The binder covers a surface of an OmpA family protein made of helix faces, a neighboring strand and loops, where several arginines lie among hydrophobic side chains. It is an antibody Fv, with a heavy chain (HC) and a light chain (LC). Every structure and outcome here reflects how a prediction model sees the interface, and none is a laboratory measurement.

Target sequence: MKPDGAKILDRLVEFLNQNPDKRVELEGHADWIGTEKYNQGLSERRAASVRNYLVKKGINLNRITTRGFGELKPIADNKTREGRAKNRRVEVKVR

Starting design: VH: QVQLVETGGGLVQPGGSLRLSCEASEITLSKYEMTWVRQAPGKGLEWVSLIDEDGNTVLSDSLKGRFTVSRDNSKNTMNLEMNSLRAGDTAVYYCARLNEINSRSMDVWGQGTTVTVSS VL: AIQLTQSPSSLSASVGDRVTITCQATHDLYSELNWYQQKPGKAPKLLIYDADTLETGVPSRFSGSGFGTTFTFTISSLQPEDIATYFCHQTYDSELIFGPGTKVEIK

In silico complex, binder last:
């Protein structure tokens, strides 16, 4: 069972509240099913949904940037179900 | 105006085979992800398969090895080839278009075709 | 594989009542969950995509919310034409699994 993303993001909210000078970049990613154009849009939407969650939890929008990488930055083998699951992700970069 | 029409349903014996077709009008199927969804009598919706614009396919784990999804671009149809049919495959089979921009939502559905597997 | 549950499995309510249906996922879906209405004898109809965005032409009494593993579908004031079964549907991966459905009836 994969971890609850909302619980993980709530810990990020706590961190950002405790460190008001920190900003985050949200980097969306997809697996390779579908076209590159589709997956670019999907990865952007995935990052934006995390941003919207953080904003709803009170993080100021000016502390958050988003970027989608489509299917172009895999971290695992897209030929396997397990690899595709790892590629579907949003990476959080704290600055 | 956009329409999907499923054909090929009917009565078939256990162990038999059947081929369903989904024909589209007013859209070119190869420009969209397409999907098959089935519904057994009195039951919920069960996703069957997906075919993307590039021809990559994904099937439900329980149906792998028995079902194959394909597309015929010259006829603007999507097909579902069903083999080794069982009573549990009795259902109404729908085809649907996925809207990639709108979260792979199934925004256009056919009316369904009925498959009955019985002796 | 991702699994979805819905609660309640069925409900009866009066015209004008607020109706709420919950969908639970075994995996984080982010916001990638859609809702469908199916009236008896008909194909399903898309109501809501991406957790909370209303499909064009869908009445505003329908709404959705949620993120992660818990999602809520609401009919703010139940109408007679809303008798249907409602399904959630995940699109986080390409295995586009549906929830089991919630049957809504009028008292």
């Amino acid at each position: 069972m994969k971890p609850d993303g909302a619980k993980i993001l709530d810990r990020l909210v706590e961190f950002l509240n405790q460190n008001p000078d920190k900003r985050v970049e949200l980097e969306g990613h997809a697996d390779w099913i579908g076209t590159e154009k589709y997956n670019q849009g999907l990865s952007e939407r995935r990052a934006a949904s995390v941003r919207n969650y953080l904003v709803k939890k009170g993080i100021n929008l000016n502390r958050i940037t988003t970027r989608g990488f489509g299917e172009l930055k895999p971290i695992a083998d897209n030929k396997t179900r397990e690899g595709r699951a790892k590629n579907r992700r949003v990476e959080v970069k704290v600055r | 105006q956009v329409q999907l029409v499923e054909t090929g349903g009917g009565l078939v014996q256990p162990g038999g085979s059947l081929r369903l077709s989904c024909e589209a009008s007013e859209i070119t199927l190869s420009k969209y992800e397409m999907t098959w969804v089935r519904q057994a009598p009195g039951k919920g919706l069960e996703w069957v398969s997906l075919i993307d614009e590039d021809g990559n396919t994904v099937l439900s784990d329980s149906l792998k090895g028995r079902f194959t999804v394909s597309r015929d671009n010259s006829k603007n149809t999507m097909n579902l080839e069903m083999n080794s049919l069982r009573a549990g495959d009795t259902a109404v089979y729908y085809c649907a278009r996925l809207n990639e921009i709108n979260s792979r939502s199934m925004d256009v559905w056919g009316q369904g075709t009925t498959v009955t597997v019985s002796s | 594989a991702i699994q979805l549950t819905q609660s309640p499995s069925s409900l009866s309510a009066s015209v004008g009542d607020r109706v709420t249906i919950t969908c639970q996922a075994t995996h984080d879906l982010y916001s990638e969950l859609n809702w469908y209405q199916q009236k008896p004898g008909k194909a399903p109809k898309l109501l809501i995509y991406d957790a909370d965005t209303l499909e064009t032409g869908v009445p505003s009494r329908f709404s959705g919310s949620g993120f992660g593993t818990t999602f809520t579908f609401t009919i703010s004031s139940l109408q007679p034409e809303d008798i249907a079964t409602y399904f959630c549907h995940q699109t986080y991966d390409s295995e586009l699994i549906f929830g089991p459905g919630t049957k809504v009836e009028i008292k």

Numbering is sequential along each chain and follows no antibody scheme. Binder residues carry HC or LC, and residues without a prefix belong to the target.

At the start, the HC meets the loop from I33 to T35 and the helix bearing Y38. LC Y30 lies against R46, V50 and V90, and framework residue LC F67 covers L9, S49, V50 and Y53. Acidic side chains form salt bridges with R46, R81 and R88. The starting design is the current lead until a mutant improves on it.

## HC R104Y

The HC R104Y mutant is predicted to bind the target about as well as the current lead. In CDR-H3, the arginine rests against Y38 and hydrogen-bonds to it and to the I33 backbone. Tyrosine gives up those bonds and lies against Y38 and R45.

The whole pose also shifts. HC D52 leaves G34, HC E53 trades T35 for a salt bridge with K37, HC N56 reaches T35, and LC E32 meets R45. These gains may offset the losses, so the tie does not show that tyrosine can do the arginine's job. The mutation is not kept.

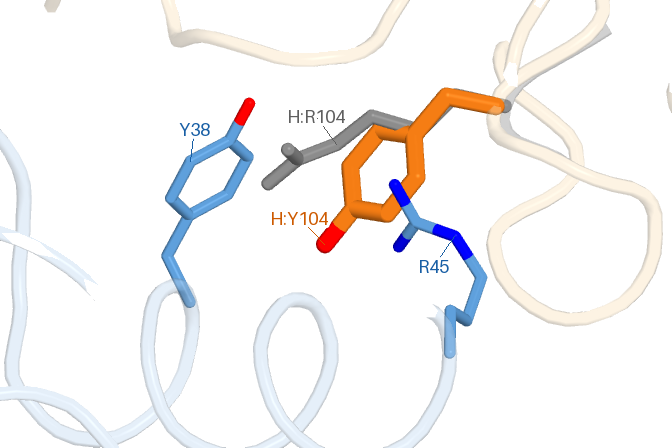
HC R104Y beside target Y38 and R45, with the old binder laid onto the new pose, the old side chain in gray, the new one in orange and target residues in blue. Throughout, dashed lines are the polar contacts of just the one model drawn; the text follows the consensus of the predictions, so the two can differ.

## HC D52S

Relative to the current lead, HC D52S makes the predicted interaction much stronger. The CDR-H2 aspartate sits against G34 and hydrogen-bonds to its backbone, whereas serine has no lasting contact with the target. HC E53 also loses T35, and HC R104 loses its bond to the I33 backbone.

Lost contacts alone cannot explain a gain. One possibility is that stripping water from a carboxylate beside this uncharged stretch of loop costs more than its hydrogen bond repays, a cost that a small neutral residue avoids. This mutant becomes the current lead.

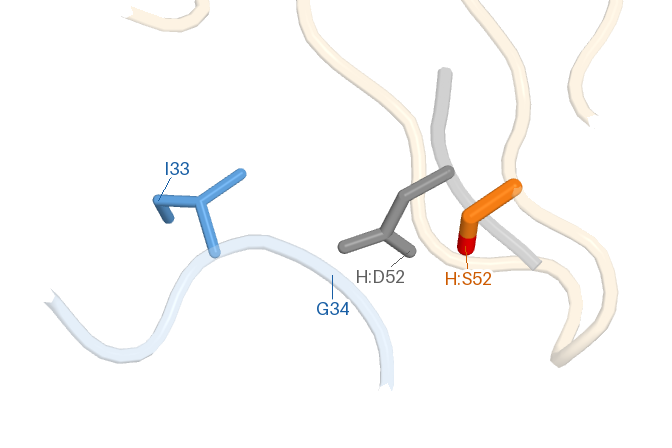
HC D52S beside target I33 and G34.

## LC Y92F

Under LC Y92F, modelled binding is better. The CDR-L3 tyrosine lies against R46 and R88, bonds to R46 through its own backbone, and also bonds to the backbone of R88. Phenylalanine keeps everything except that last bond, which presumably needs the hydroxyl.

An aromatic face suits arginine, with its flat charged head and aliphatic stem. The ring seems to be what counts here, while the hydroxyl may be costly to bury or may restrict how the ring sits. The mutation joins HC D52S in the current lead.

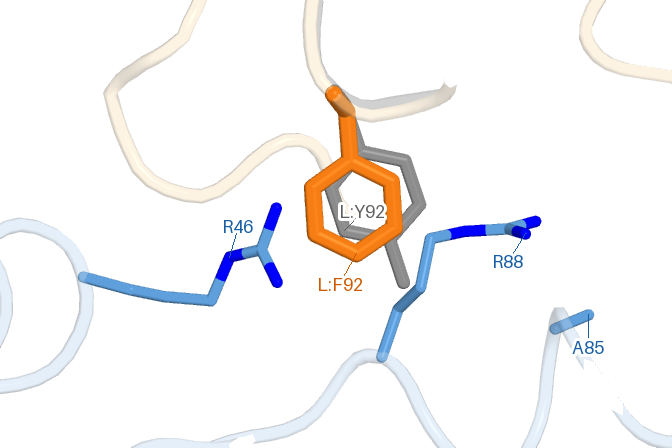
LC Y92F among target R46, A85 and R88.

## HC D54E

The predicted effect of HC D54E on binding is detrimental. Both aspartate and glutamate rest against T35 from CDR-H2, so the contacts do not account for the decline. With the charge unchanged, the longer and more flexible side chain may simply fit this turn less well. The aspartate stays.

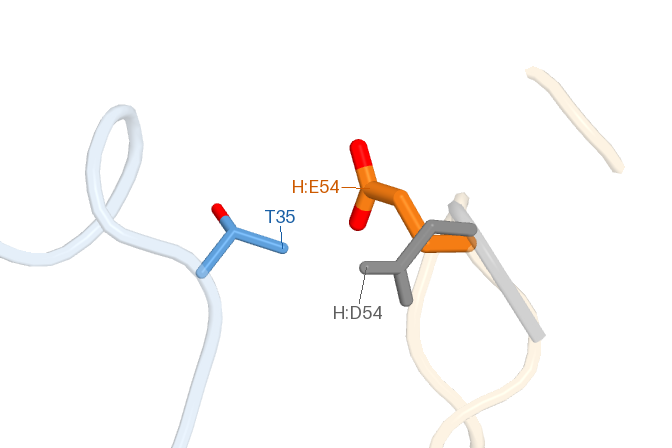
HC D54E beside target T35.

## HC S105I

With HC S105I, computed binding rises. Neither serine nor isoleucine at this CDR-H3 position makes steady contact with the target. Next door, however, HC R104 regains its hydrogen bond to the I33 backbone and drops the one to Y38. Farther off, HC K64 comes back near the like-charged R81, which is unlikely to help.

The benefit is probably indirect. A branched hydrophobic side chain may settle the loop in a shape that presents the arginine better. The mutation is carried forward with HC D52S and LC Y92F.

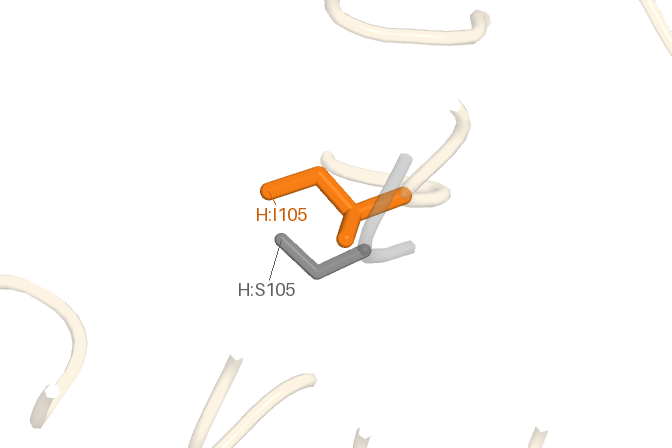
HC S105I, with no target residue near enough to be drawn.

## HC E100G

In the HC E100G mutant, the binder's predicted hold on the target is essentially unchanged. This CDR-H3 glutamate touches Y38 and R45 in the starting design, but has no steady contact in the current lead, and glycine has none either. A side chain that has already left the interface appears to be dispensable. The current lead stands.

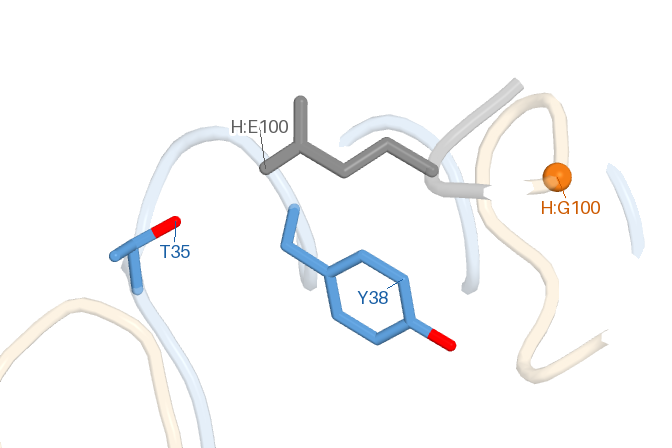
HC E100G with target T35 and Y38.

## LC S94G

The LC S94G mutant is expected to bind less tightly than the current lead. Serine in CDR-L3 sits against I33, which glycine only grazes. Even a small side chain seems to provide useful cover for this hydrophobic residue, and glycine may also loosen a loop whose neighboring positions engage R46, R81 and R88. The serine is retained.

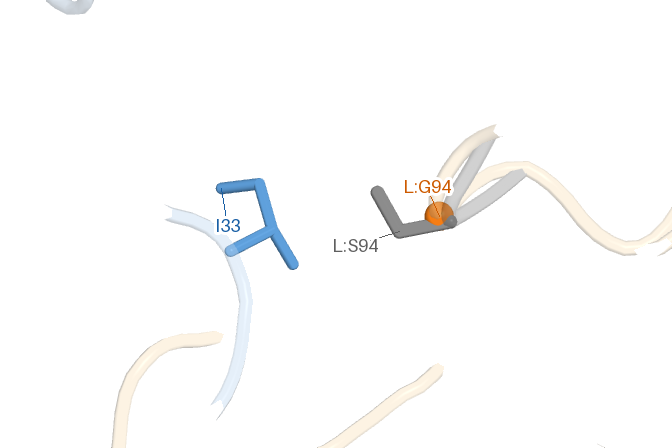
LC S94G beside target I33.

## HC R104W

Compared with the current lead, HC R104W makes the modelled interaction much weaker. Arginine bonds to the I33 backbone and rests on Y38. Tryptophan lies against both residues and hydrogen-bonds to Y38, but loses the backbone bond. Elsewhere, LC D28 settles against G5.

The new contacts look reasonable and do not by themselves explain so large a drop. A rigid ring may be unable to reproduce the arginine's reach and charge in this pose. Tyrosine's tie came in the starting design and with a shifted pose, so it need not conflict with that reading. The mutation is dropped.

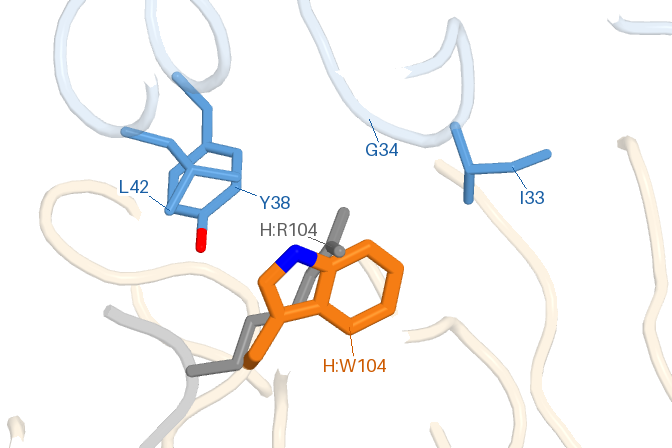
HC R104W among target I33, G34, Y38 and L42.

## LC D28I

Under LC D28I, predicted binding is worse. The CDR-L1 aspartate only brushes G5, and isoleucine finds no stable contact. Nearby, LC Y30 loses its contact with R89. A branched hydrophobic residue with nothing to cover may disturb the loop that positions this tyrosine. The current lead keeps the aspartate.

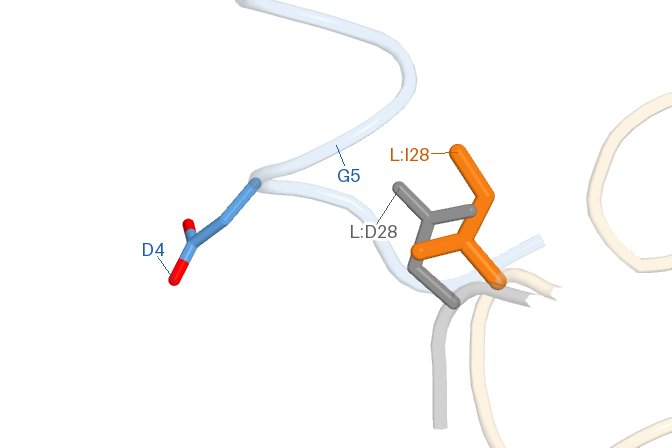
LC D28I near target D4 and G5.

## HC I101G

The computed effect of HC I101G on binding is neutral. The CDR-H3 isoleucine makes only glancing contact with R45, and glycine is similarly marginal against Y38. Removing a whole hydrophobic side chain at no clear cost suggests that it contributes little to the interface. The mutation is not adopted.

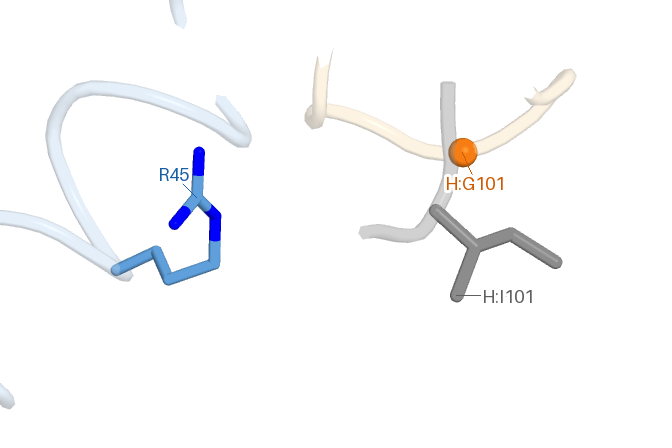
HC I101G near target R45.

## HC R104Q

Given HC R104Q, predicted binding drops sharply. Where arginine bonds to the I33 backbone and leans on Y38, the glutamine mutant has no reliable modelled placement on the target, so its contacts cannot be described.

Glutamine can donate hydrogen bonds, but it is shorter and uncharged, and lacks the broad flat group that arginine and the aromatic residues can lay against Y38. Taken together, the substitutions suggest that this pose depends on arginine's combination of reach, charge and shape. The arginine remains.

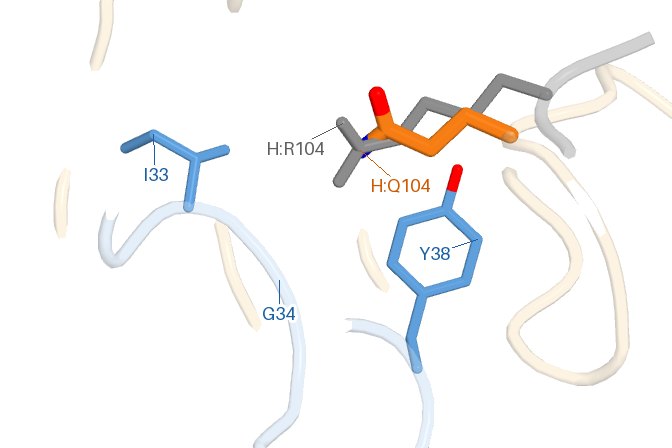
HC R104Q with target I33, G34 and Y38.

## HC S103M

In the HC S103M mutant, the modelled hold on the target is about the same. The CDR-H3 serine skims Y38 and R45, while methionine makes fuller contact with R45. The added contact may be too peripheral to repay the cost of ordering a flexible side chain. The current lead is unchanged.

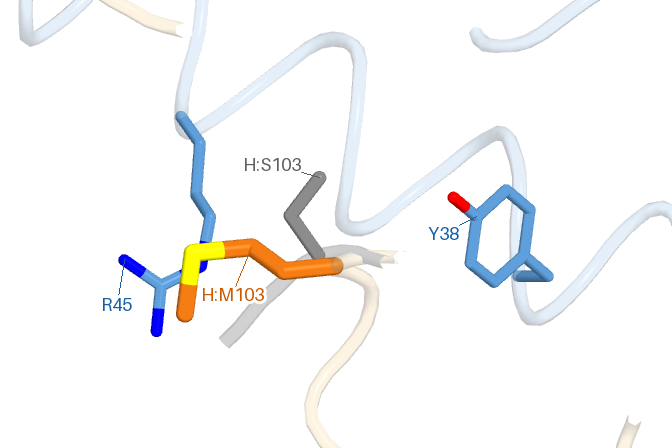
HC S103M beside target Y38 and R45.

## HC S103V

The HC S103V mutant is predicted to bind about as well as the current lead. Valine also replaces serine's light touch on Y38 and R45 with firmer contact on R45, and neighboring HC N102 gains a hydrogen bond to that arginine. The position evidently has room for a branched side chain, but extra contact with R45 again brings no clear benefit. Valine is not carried forward.

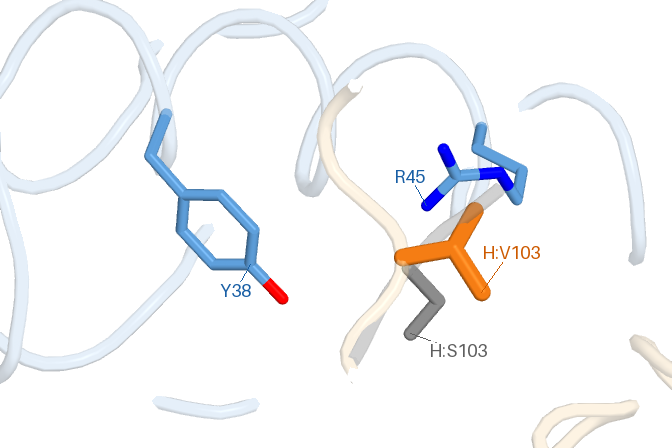
HC S103V beside target Y38 and R45.

## HC S103P

Relative to the current lead, HC S103P weakens the predicted interaction. Serine lightly touches Y38 and R45, and proline only brushes R45, although HC R104 gains a hydrogen bond to Y38. Since methionine and valine are tolerated, the likely problem is the backbone. Proline restricts its angles and removes an amide hydrogen immediately before the sensitive arginine. The serine stays.

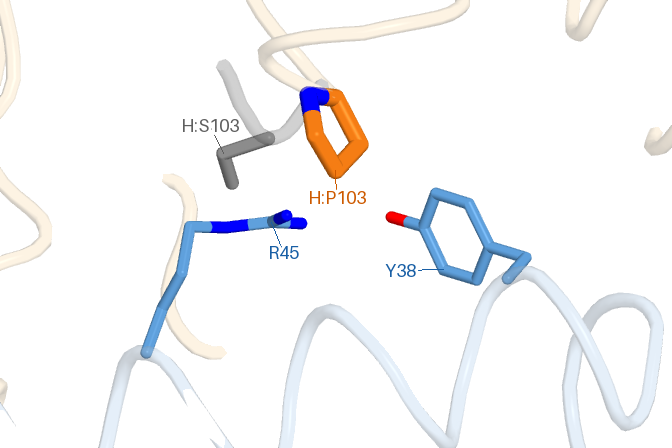
HC S103P beside target Y38 and R45.

## HC S52P

Under HC S52P, modelled binding is essentially unaffected. Serine in the current lead just grazes G34, and proline grazes both I33 and G34. Proline has no hydroxyl, so the tie supports the idea that the earlier gain comes from removing the aspartate more than from anything specific to serine. The current lead keeps serine.

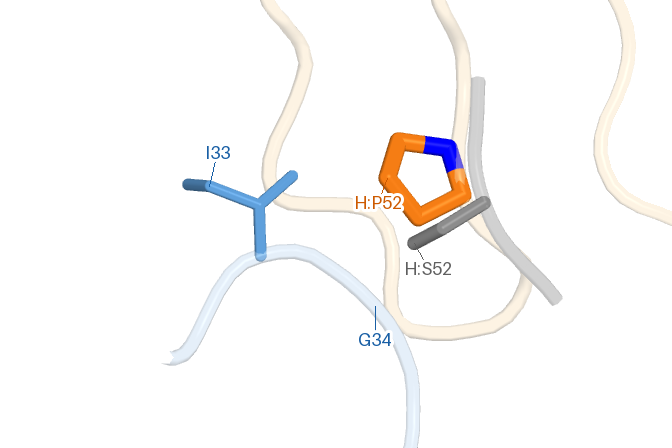
HC S52P beside target I33 and G34.

## HC V58H

The predicted effect of HC V58H on binding is neutral. Valine in CDR-H2 is at the limit of contact with I33, and the larger histidine rests against it. The added cover may be offset by placing a polar ring against a hydrophobic side chain. The mutation is not kept.

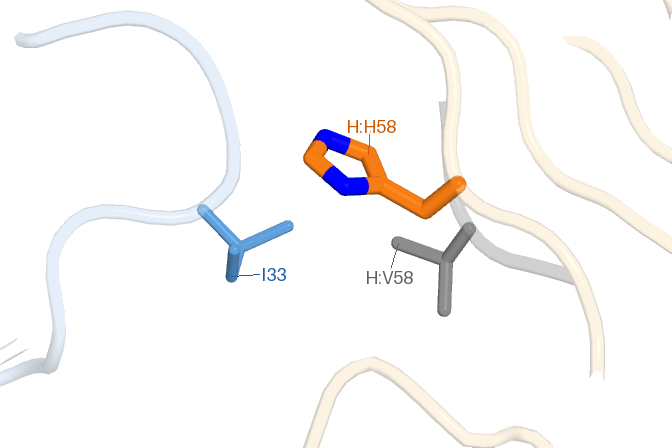
HC V58H beside target I33.

## The final lead

The best design carries HC D52S, LC Y92F and HC S105I. It is predicted to bind far better than the starting design, and its interface is modelled with confidence.

Final sequence: VH: QVQLVETGGGLVQPGGSLRLSCEASEITLSKYEMTWVRQAPGKGLEWVSLISEDGNTVLSDSLKGRFTVSRDNSKNTMNLEMNSLRAGDTAVYYCARLNEINSRIMDVWGQGTTVTVSS VL: AIQLTQSPSSLSASVGDRVTITCQATHDLYSELNWYQQKPGKAPKLLIYDADTLETGVPSRFSGSGFGTTFTFTISSLQPEDIATYFCHQTFDSELIFGPGTKVEIK

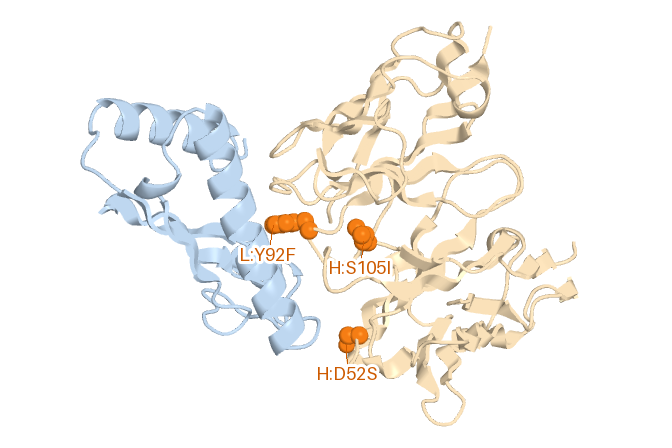
The final complex, with the target in pale blue, the binder in pale orange and the side chains that differ from the start as orange spheres.

## What the target wants

The predictions favor aromatic side chains over the target's helices and strand, with acidic partners for its basic residues. LC F92 lies against R46 and R88, where phenylalanine is preferred to tyrosine. LC Y30 covers R46, V50, R89 and V90 and bonds to the V90 backbone, while LC F67 covers L9, S49, V50 and Y53. Salt bridges join LC E32 to R46, LC D52 to K56, LC D93 to R88, and both LC E95 and HC D61 to R81. Apart from LC F92, these positions are not varied, so their importance is inferred from the structure alone.

Around I33 to Y38, the predictions favor arginine at HC 104, serine at LC 94, aspartate at HC 54 and a small uncharged residue at HC 52. Isoleucine at HC 105 is also favored, apparently by supporting the loop. HC 58, 100, 101 and 103 tolerate some change, with no predicted reward for added contact at HC 58 or 103.

The predictions disfavor tryptophan or glutamine at HC 104, aspartate at HC 52, glutamate at HC 54, proline at HC 103, glycine at LC 94 and isoleucine at LC 28. On this surface they appear to favor well-placed side chains and a low cost of burying polar groups over simply adding contacts.